# Nanobody variants against a Comamonas lipoprotein

The target is an ABC-type transport auxiliary lipoprotein component domain-containing protein from Comamonas: MPLARRLILTTAMLLAACSPALNWRVVRLADAPLDLMLPCKPDRAVRELAWGTQTLAVSMVGCKADGATYALAHVALAQPQDAASVMVDWQKALHQQLQIADAWQPLPGETFVLPGTLALPQARQLQWQGRNDQGRTVYANARWFARAEGPQVRVYQALVLSAEPLAAEALQSFVQGLQLR

The starting binder is a 126-residue nanobody, numbered sequentially rather than by an antibody scheme: QVQLVESGGGLVQAGGSLRLSCAASGLTNLNAIIAWFRRAPGKEREFVAAIEWGSGKTYYADSVKGRFTISRDHAKNTVSLQMNSLRPEDTAVYYCAAGYLLLIFNVFDPDDYRYWGQGTRVTVSA

Co-folded model of the target and the binder:
């Protein structure tokens, strides 16, 4: 191959190597009145979790792309007055799970609001740096919010986890993609 | 903090049994899951079995169903793996791993587990 054609092929391969790692699409949940944006093909799970004296069925959707996990979880509560304690419990559990060095404090971060949410002090947004058991840093960006659904309330957690500092544009796409219907 | 310490590995003849134990401090969280993975020389980590700490729901790899039994003991903060009818292909280092169900989409994927023990060696001789 002539040298000029090798240079052209190298340039084309460099352009192909810059292919987007993220492929954002709208995901419409069938089991909750929420649309979200995910940068990859979604995986789904439902977990039966112990929560104080009750068991909650928590639905999860998410995916991994470009070294980060993007996740949305939600649970319907038969007792709307439980929304505050469920959000605080969830925030405290994430704090523990990520081994956050700072001591746990109630109402971490800042208030978070979307159109359609209940105005609860426990609806928060935050950024944390934690560690896994190998001592490596984990970066988290998390939001909790709640919405009335007739006699029930639904609580949501929107979460991004990464081993690398979280890219502002990807976070913005995920957060701005959250739309309650 | 979750800390995991495995014990019970050793040398056993094919057809024999071993019981592995994982001492798991810090498992007071609502939604922990404990799993056993294994790594044979030159291979990637392979899922063996898992148990949800709260509910007791269990998961098994097809290769071990009917031979291995995972169990938990809340009073002792332990998870055990009873391994019966052992075969030479069960030879591996066995690892206890832990995670939280709200952070795990695939129970079978070792990359979804945040906490790992140091491993205990199981050798099954022909």
């Amino acid at each position: 191959m002539p040298l000029a054609r090798r240079l052209i092929l190298t340039t084309a391969m460099l352009l192909a190597a810059c292919s987007p790692a993220l492929n954002w699409r709208v995901v419409r949940l069938a089991d909750a009145p929420l649309d979200l944006m995910l940068p990859c093909k979604p995986d789904r799970a439902v977990r039966e979790l112990a929560w104080g004296t009750q068991t909650l069925a928590v639905s999860m959707v998410g995916c991994k792309a470009d070294g980060a996990t993007y996740a949305l979880a939600h649970v319907a509560l038969a007792q709307p007055q439980d929304a505050a304690s469920v959000m605080v419990d969830w925030q405290k559990a994430l704090h523990q799970q990520l081994q956050i060095a700072d001591a746990w404090q109630p109402l971490p971060g800042e208030t978070f609001v979307l159109p359609g949410t209940l105005a609860l002090p426990q609806a928060r947004q935050l950024q944390w740096q934690g560690r896994n058991d190998q001592g490596r840093t984990v970066y988290a960006n998390a939001r909790w919010f709640a919405r009335a659904e007739g006699p029930q309330v639904r609580v949501y957690q929107a979460l991004v986890l990464s081993a690398e500092p979280l890219a502002a544009e990807a976070l913005q796409s995920f957060v701005q993609g959250l739309q309650l219907r | 903090q979750v800390q995991l310490v495995e014990s019970g590995g050793g040398l056993v003849q094919a057809g024999g049994s071993l019981r592995l134990s994982c001492a798991a401090s810090g498992l007071t969280n609502l939604n922990a899951i404990i799993a056993w993975f294994r790594r044979a020389p030159g291979k990637e980590r392979e899922f063996v079995a898992a148990i949800e700490w709260g509910s007791g729901k269990t998961y098994y790899a097809d290769s071990v169903k009917g031979r291995f039994t995972i169990s938990r003991d809340h009073a002792k903060n332990t998870v055990s793996l009873q391994m019966n009818s052992l075969r030479p292909e069960d030879t591996a280092v066995y690892y206890c791993a832990a995670g939280y169900l709200l952070l795990i989409f695939n129970v079978f994927d070792p990359d979804d587990y945040r906490y790992w023990g140091q491993g205990t060696r199981v050798t099954v001789s022909a």

The site spans strands, a helix and neighbouring loops of the target. Its Leu49, Val58, Met60 and Trp90 form a hydrophobic patch, while Arg47, Lys64, Gln97 and Asp133 offer polar partners. The starting nanobody engages this surface mainly through CDR3, with support from CDR1. All structures and binding outcomes here are computed, not measured.

## 1. L101M and V107P

Introducing L101M and V107P into CDR3 leaves predicted affinity essentially unchanged, so the starting design remains the incumbent. Methionine, flexible and similar in size to leucine, keeps the contacts with target Arg47 and Leu49. Position 107 only grazes Arg47 as either valine or proline.

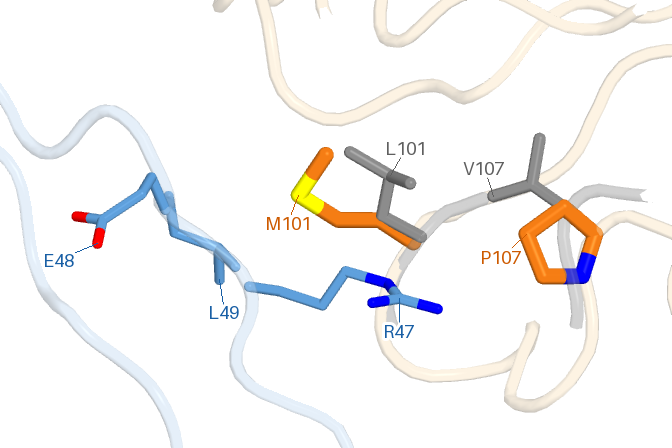
L101M and V107P near target Arg47, Glu48 and Leu49, with old side chains in gray, new ones in orange and target residues in blue. Throughout, dashed lines are the polar contacts of just the one model drawn; the discussion ignores those that don't recur across predictions.

## 2. L101W and R114N

With L101W and R114N, predicted affinity falls far below the incumbent's. Trp101 reaches further, to target Val58 and Met60, but binder Leu102 loses target Leu49, suggesting that the indole crowds its neighbour. Position 114 makes only faint contacts before and after. Neither mutation is isolated here.

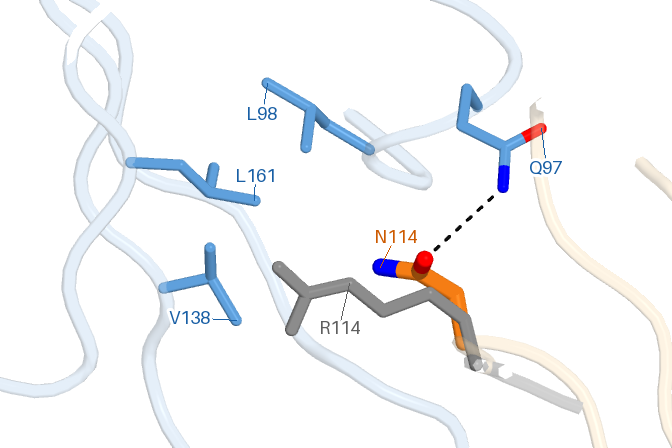
R114N with target Gln97, Leu98, Val138 and Leu161.

## 3. L103K and Y115R

The L103K, Y115R variant appears in the model to bind less strongly than the incumbent. Arg115 replaces tyrosine's packing with a hydrogen bond to target Gln99 and a salt bridge to Asp133. Lys103 keeps target Gln97 but also meets Leu161, and placing a charge beside that nonpolar residue may outweigh the polar gains.

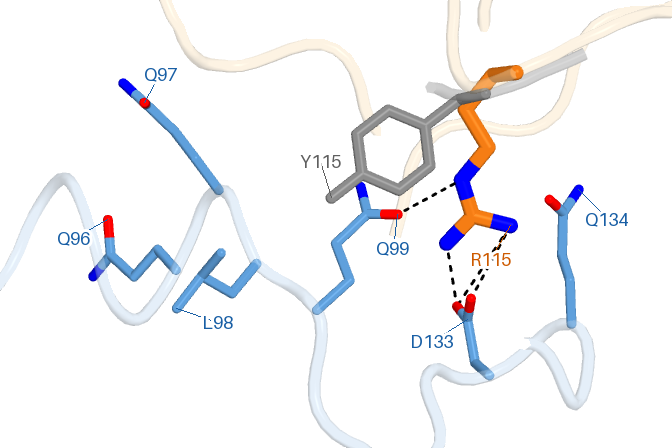
Y115R with target Gln97, Gln99, Asp133 and Gln134.

## 4. Y100E and N106Q

Introducing Y100E and N106Q has little effect on computed affinity. Position 100 shifts from target Gln97 to Ala93 along the helix, and Gln106 hydrogen-bonds to target Asp43, whereas asparagine merely brushed Arg47. These rearrangements bring no evident net benefit, and the incumbent stays.

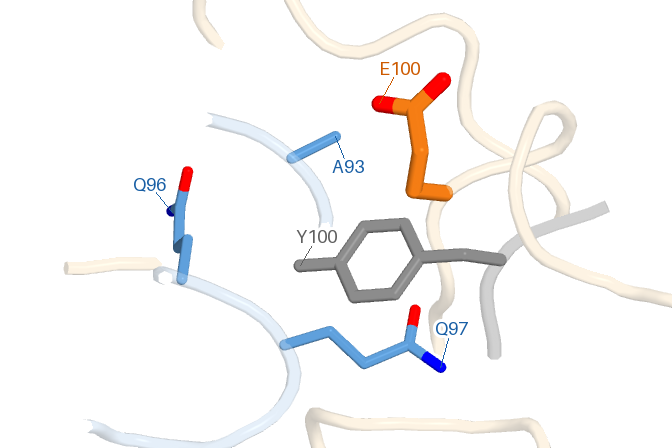
Y100E with target Ala93, Gln96 and Gln97.

## 5. G54F and I104V

With G54F and I104V, predicted affinity improves, and this variant becomes the incumbent. In CDR2, Gly54 has no stable contact, whereas Phe54 rests against target Leu49 and Ala50. Val104 preserves isoleucine's backbone hydrogen bond to target Arg47. The added nonpolar contact is the likelier source of the gain, although the mutations are not tested apart.

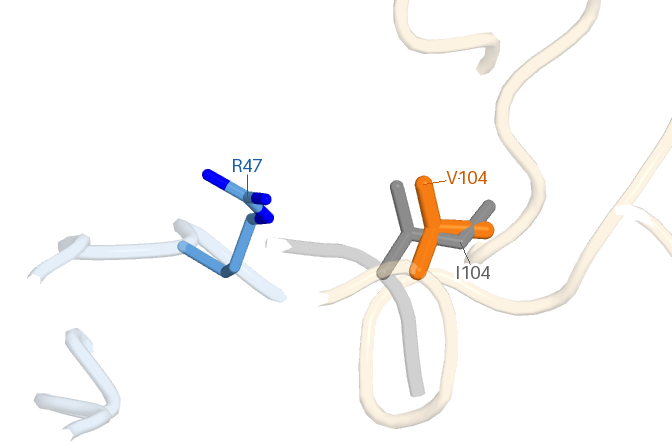
I104V beside target Arg47.

## 6. V104D and R114L

The V104D, R114L variant is predicted to bind far less strongly than the incumbent. Beforehand, Val104 bonds through its backbone to target Arg47, and Arg114 lightly touches target Leu98, Asn132 and Gln134. The variant cannot be placed reliably on the target, so its contacts offer no explanation.

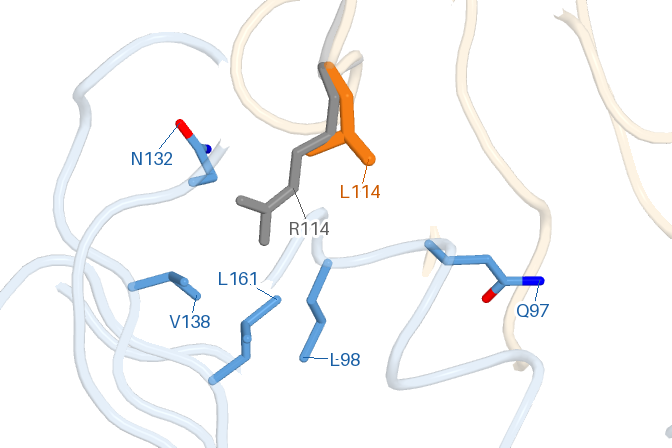
R114L overlaid on the incumbent's pose, with target Gln97, Leu98, Asn132, Val138 and Leu161.

## 7. F108S

Introducing F108S leaves modelled affinity about where it was, and the mutation is not kept. Neither side chain at this CDR3 position contacts the target consistently, which probably explains the tolerance. A hydrogen bond appears between binder Tyr59 and target Arg47 without evident benefit.

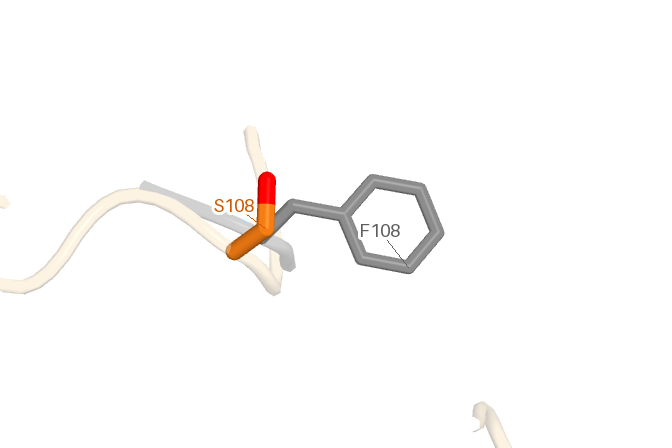
F108S, with no target residue near enough to draw.

## 8. L102R and L103H

With L102R and L103H, predicted affinity drops sharply. In the incumbent, Leu102 nestles among target Leu49, Val58, Met60 and Trp90, and Leu103 lies against Leu94 and Gln97 of the target helix. No dependable binding geometry emerges for the variant. Burying arginine in the hydrophobic patch would plausibly be costly, though histidine may contribute too.

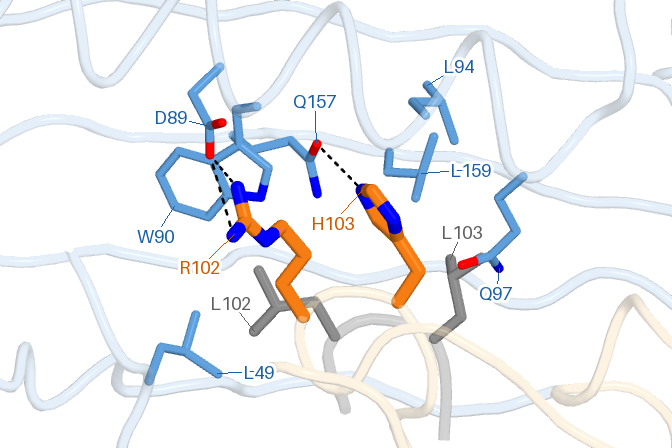
L102R and L103H with target Leu49, Trp90, Leu94 and Gln97.

## 9. F54Y and F105L

The F54Y, F105L variant appears in the model to bind more strongly, and it becomes the incumbent. Tyr54 retains target Leu49 and Ala50 and adds packing and a hydrogen bond with Thr55, as its hydroxyl would allow. Position 105 moves from target Met60, Thr69 and Ala71 to Asp43, Gly62 and Cys63, where the smaller leucine may fit the strands better. Either mutation, or both, could account for the gain.

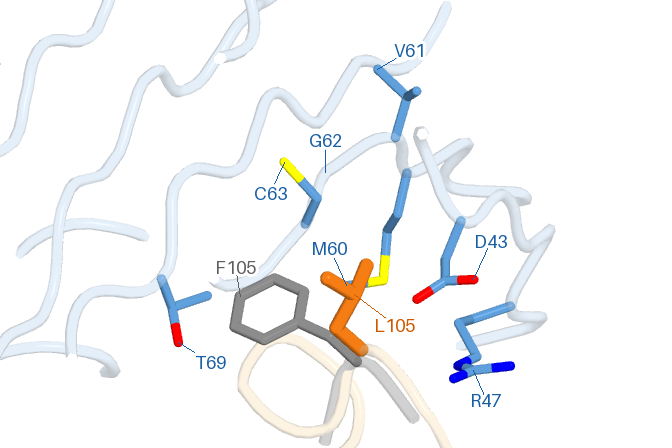
F105L with target Asp43, Met60, Gly62, Cys63 and Thr69.

## 10. L103H

Introducing L103H alone decreases predicted affinity. Histidine keeps leucine's contact with target Gln97, hydrogen-bonds to it and also touches Leu94, so the contacts alone do not explain the loss. Stripping water from a polar ring in partly nonpolar surroundings may cost more than the bond returns.

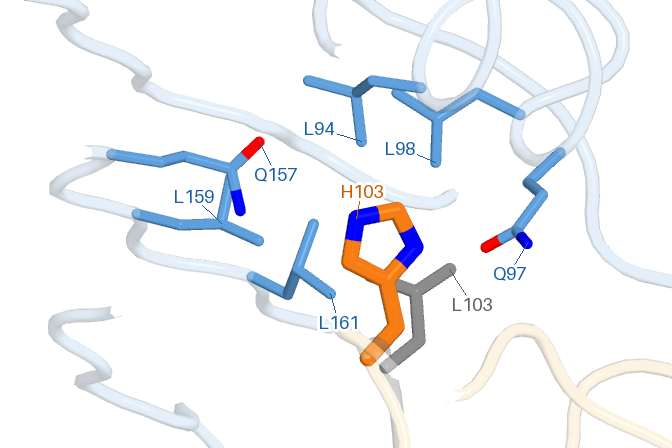
L103H with target Leu94, Gln97, Leu98, Leu159 and Leu161.

## 11. Y54L and L102W

With Y54L and L102W, computed affinity is greatly diminished. Leu54 keeps target Ala50 but gives up Leu49 and the Thr55 hydrogen bond. Trp102 keeps target Leu49 but exchanges Val58 and Trp90 for Met60, Ala93 and Gln97, as though too large for leucine's seat. Both changes could be harmful.

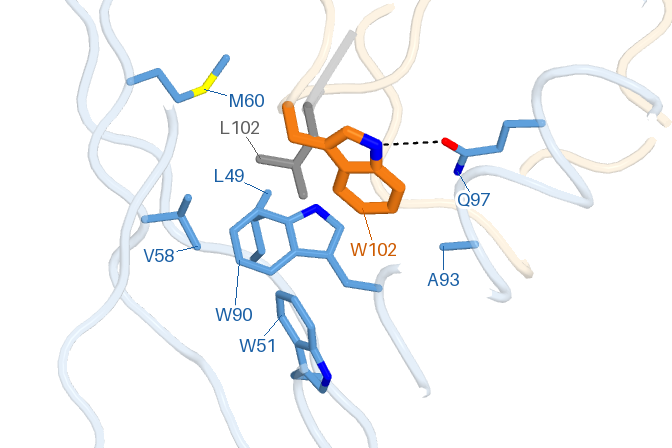
L102W with target Leu49, Val58, Met60, Trp90, Ala93 and Gln97.

## 12. L103V and L105Y

The L103V, L105Y variant is expected to bind much more weakly than the incumbent. The shorter Val103 loses target Gln97 and only skims Leu94 and Leu161. Tyr105 leaves target Asp43, Gly62 and Cys63 for Met60 and Ala71, resembling the earlier phenylalanine. Leucine's shape may matter at both positions, but their contributions cannot be separated.

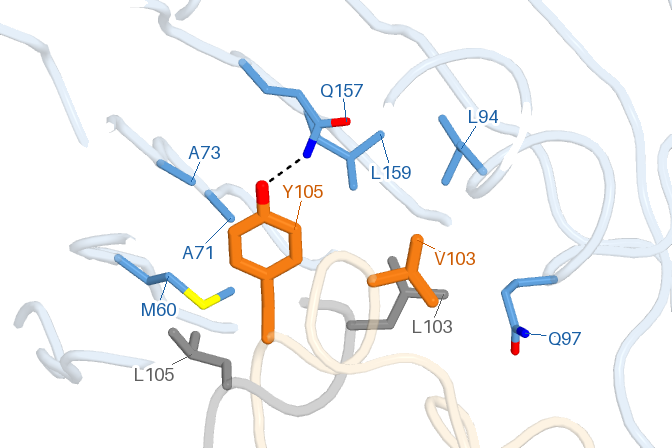
L103V and L105Y with target Met60, Ala71, Leu94 and Gln97.

## 13. L30N

Introducing L30N into CDR1 makes little difference to predicted affinity, and the incumbent stands. Leucine's contact with target Ala50 fades to a light touch with asparagine, suggesting that it contributes little.

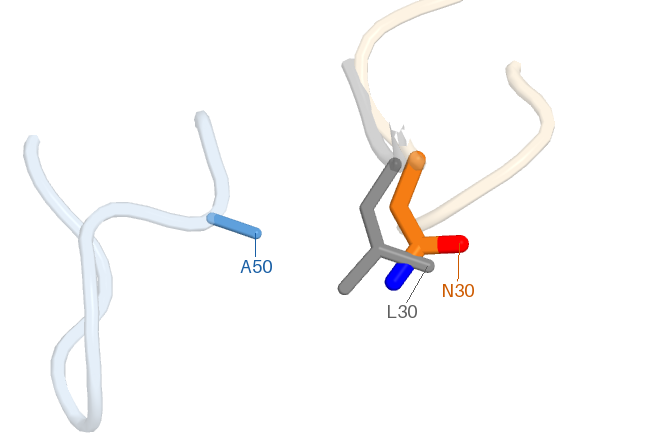
L30N beside target Ala50.

## 14. R114H

With R114H, modelled affinity is retained, and the incumbent is unchanged. Arginine's hydrogen bond to the backbone of target Arg131 gives way to a marginal contact with Asp133. Binder Arg114 takes different partners from one modelled complex to another, consistent with a loosely held side chain.

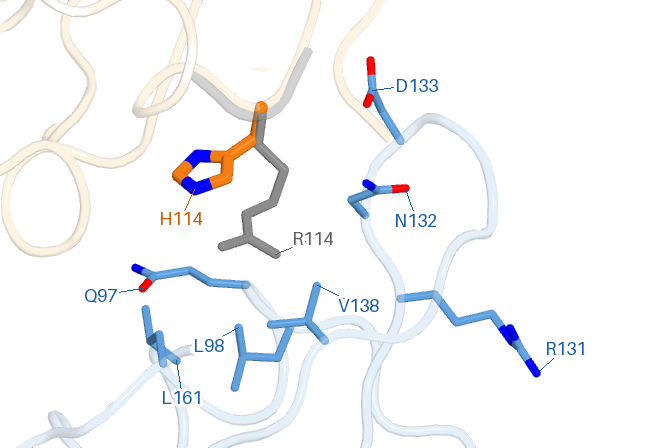
R114H with target Arg131, Asn132 and Asp133.

## 15. Y100D

The Y100D variant appears in the model to bind less strongly than the incumbent. Aspartate touches target Gln97 as tyrosine does, and other contacts are gained nearby, leaving the loss unexplained. Charge alone is a doubtful cause, since glutamate is tolerated alongside N106Q in variant 4. The shorter aspartate may cover the target helix less well.

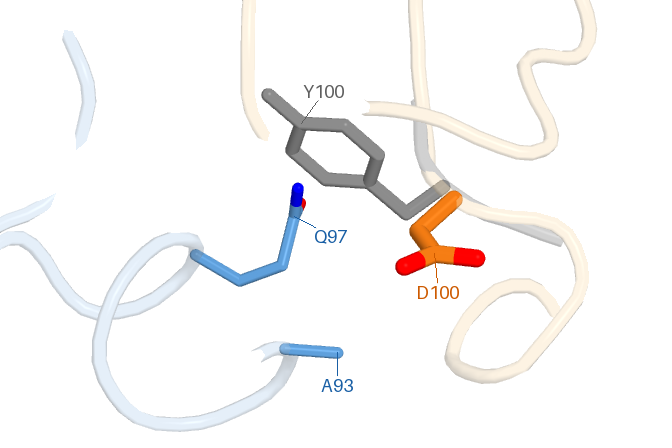
Y100D with target Ala93 and Gln97.

## 16. N31Y and L102F

Introducing N31Y and L102F lowers predicted affinity. Tyr31 reaches target Trp90 and Ala93 but forfeits asparagine's hydrogen bond to the Ala50 backbone. Phe102 keeps leucine's partners and adds target Met60 and Ala73, while binder Leu103 loses target Gln97. The missing bond or crowding by the rings may offset the broader packing.

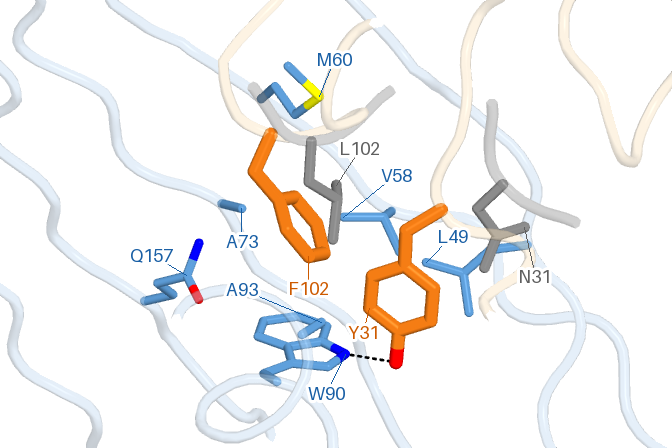
N31Y and L102F with target Leu49, Val58, Met60, Ala73, Trp90 and Ala93.

## 17. A32Y

With A32Y, predicted affinity improves, and the variant becomes the incumbent. Ala32 in CDR1 has no persistent contact, whereas tyrosine is long enough to hydrogen-bond to Gln97 on the target helix. The gain belongs to this single mutation and probably reflects that bond.

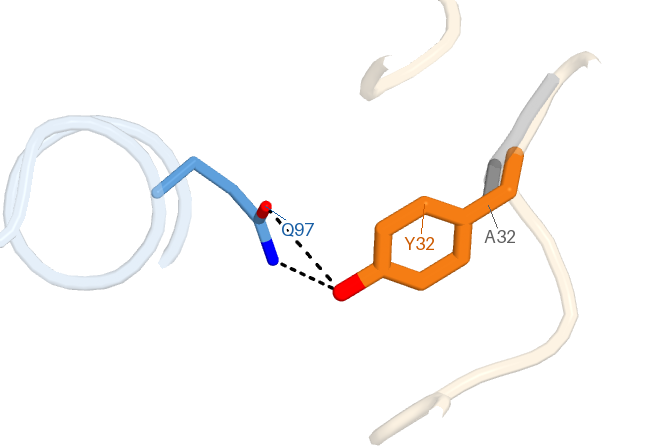
A32Y beside target Gln97.

## 18. N31H and V107K

The N31H, V107K variant is predicted to bind about as strongly as the incumbent and is not carried forward. His31 preserves the contact with target Leu49 and the hydrogen bond to the Ala50 backbone, while Lys107, like valine, scarcely reaches target Arg47. Binder Tyr32 loses its bond to target Gln97 without a clear penalty, so that bond may not be the whole reason tyrosine helps.

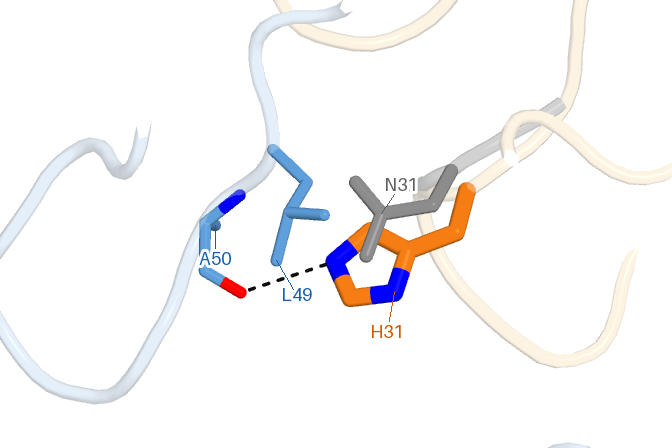
N31H with target Leu49 and Ala50.

## The final design and the target's preferences

The best design overall is variant 17, which carries A32Y, G54Y, I104V and F105L relative to the start and has far higher predicted affinity.

Its sequence is: QVQLVESGGGLVQAGGSLRLSCAASGLTNLNYIIAWFRRAPGKEREFVAAIEWYSGKTYYADSVKGRFTISRDHAKNTVSLQMNSLRPEDTAVYYCAAGYLLLVLNVFDPDDYRYWGQGTRVTVSA

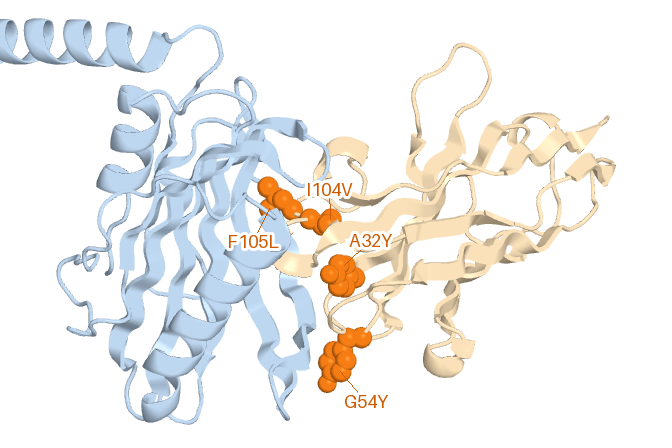
The final complex, with the target in pale blue, the binder in pale orange and side chains that differ from the start as orange spheres.

The predictions favor medium-sized aliphatic side chains at the centre of CDR3. Binder Leu102 occupies the patch formed by target Leu49, Val58, Met60 and Trp90, Leu101 (or methionine) covers target Arg47 and Leu49, and Leu105 lies against target Asp43, Gly62 and Cys63. Leucine is also preferred at binder position 103, although it is not among the final model's firm contacts.

Around this core, the favored design places tyrosines at binder positions 32 and 54, reaching target Gln97 and Thr55. It keeps the hydrogen bonds from Asn31 to the target Ala50 backbone and from the Val104 backbone to target Arg47. Binder Asp109 and Asp112 form salt bridges with target Lys64, though no variant tests them. Binder positions 30, 107 and 108 tolerate the substitutions tried, and 114 accepts histidine.

The predictions disfavor large aromatic residues at binder positions 101, 102 and 105, charged or polar residues at 102 to 104, and aspartate at 100. Of these, only L103H and Y100D are tested alone, so the rest are inferred from paired mutations. Extra contacts do not by themselves raise predicted affinity: the better designs keep a leucine-rich core and add interactions around its rim.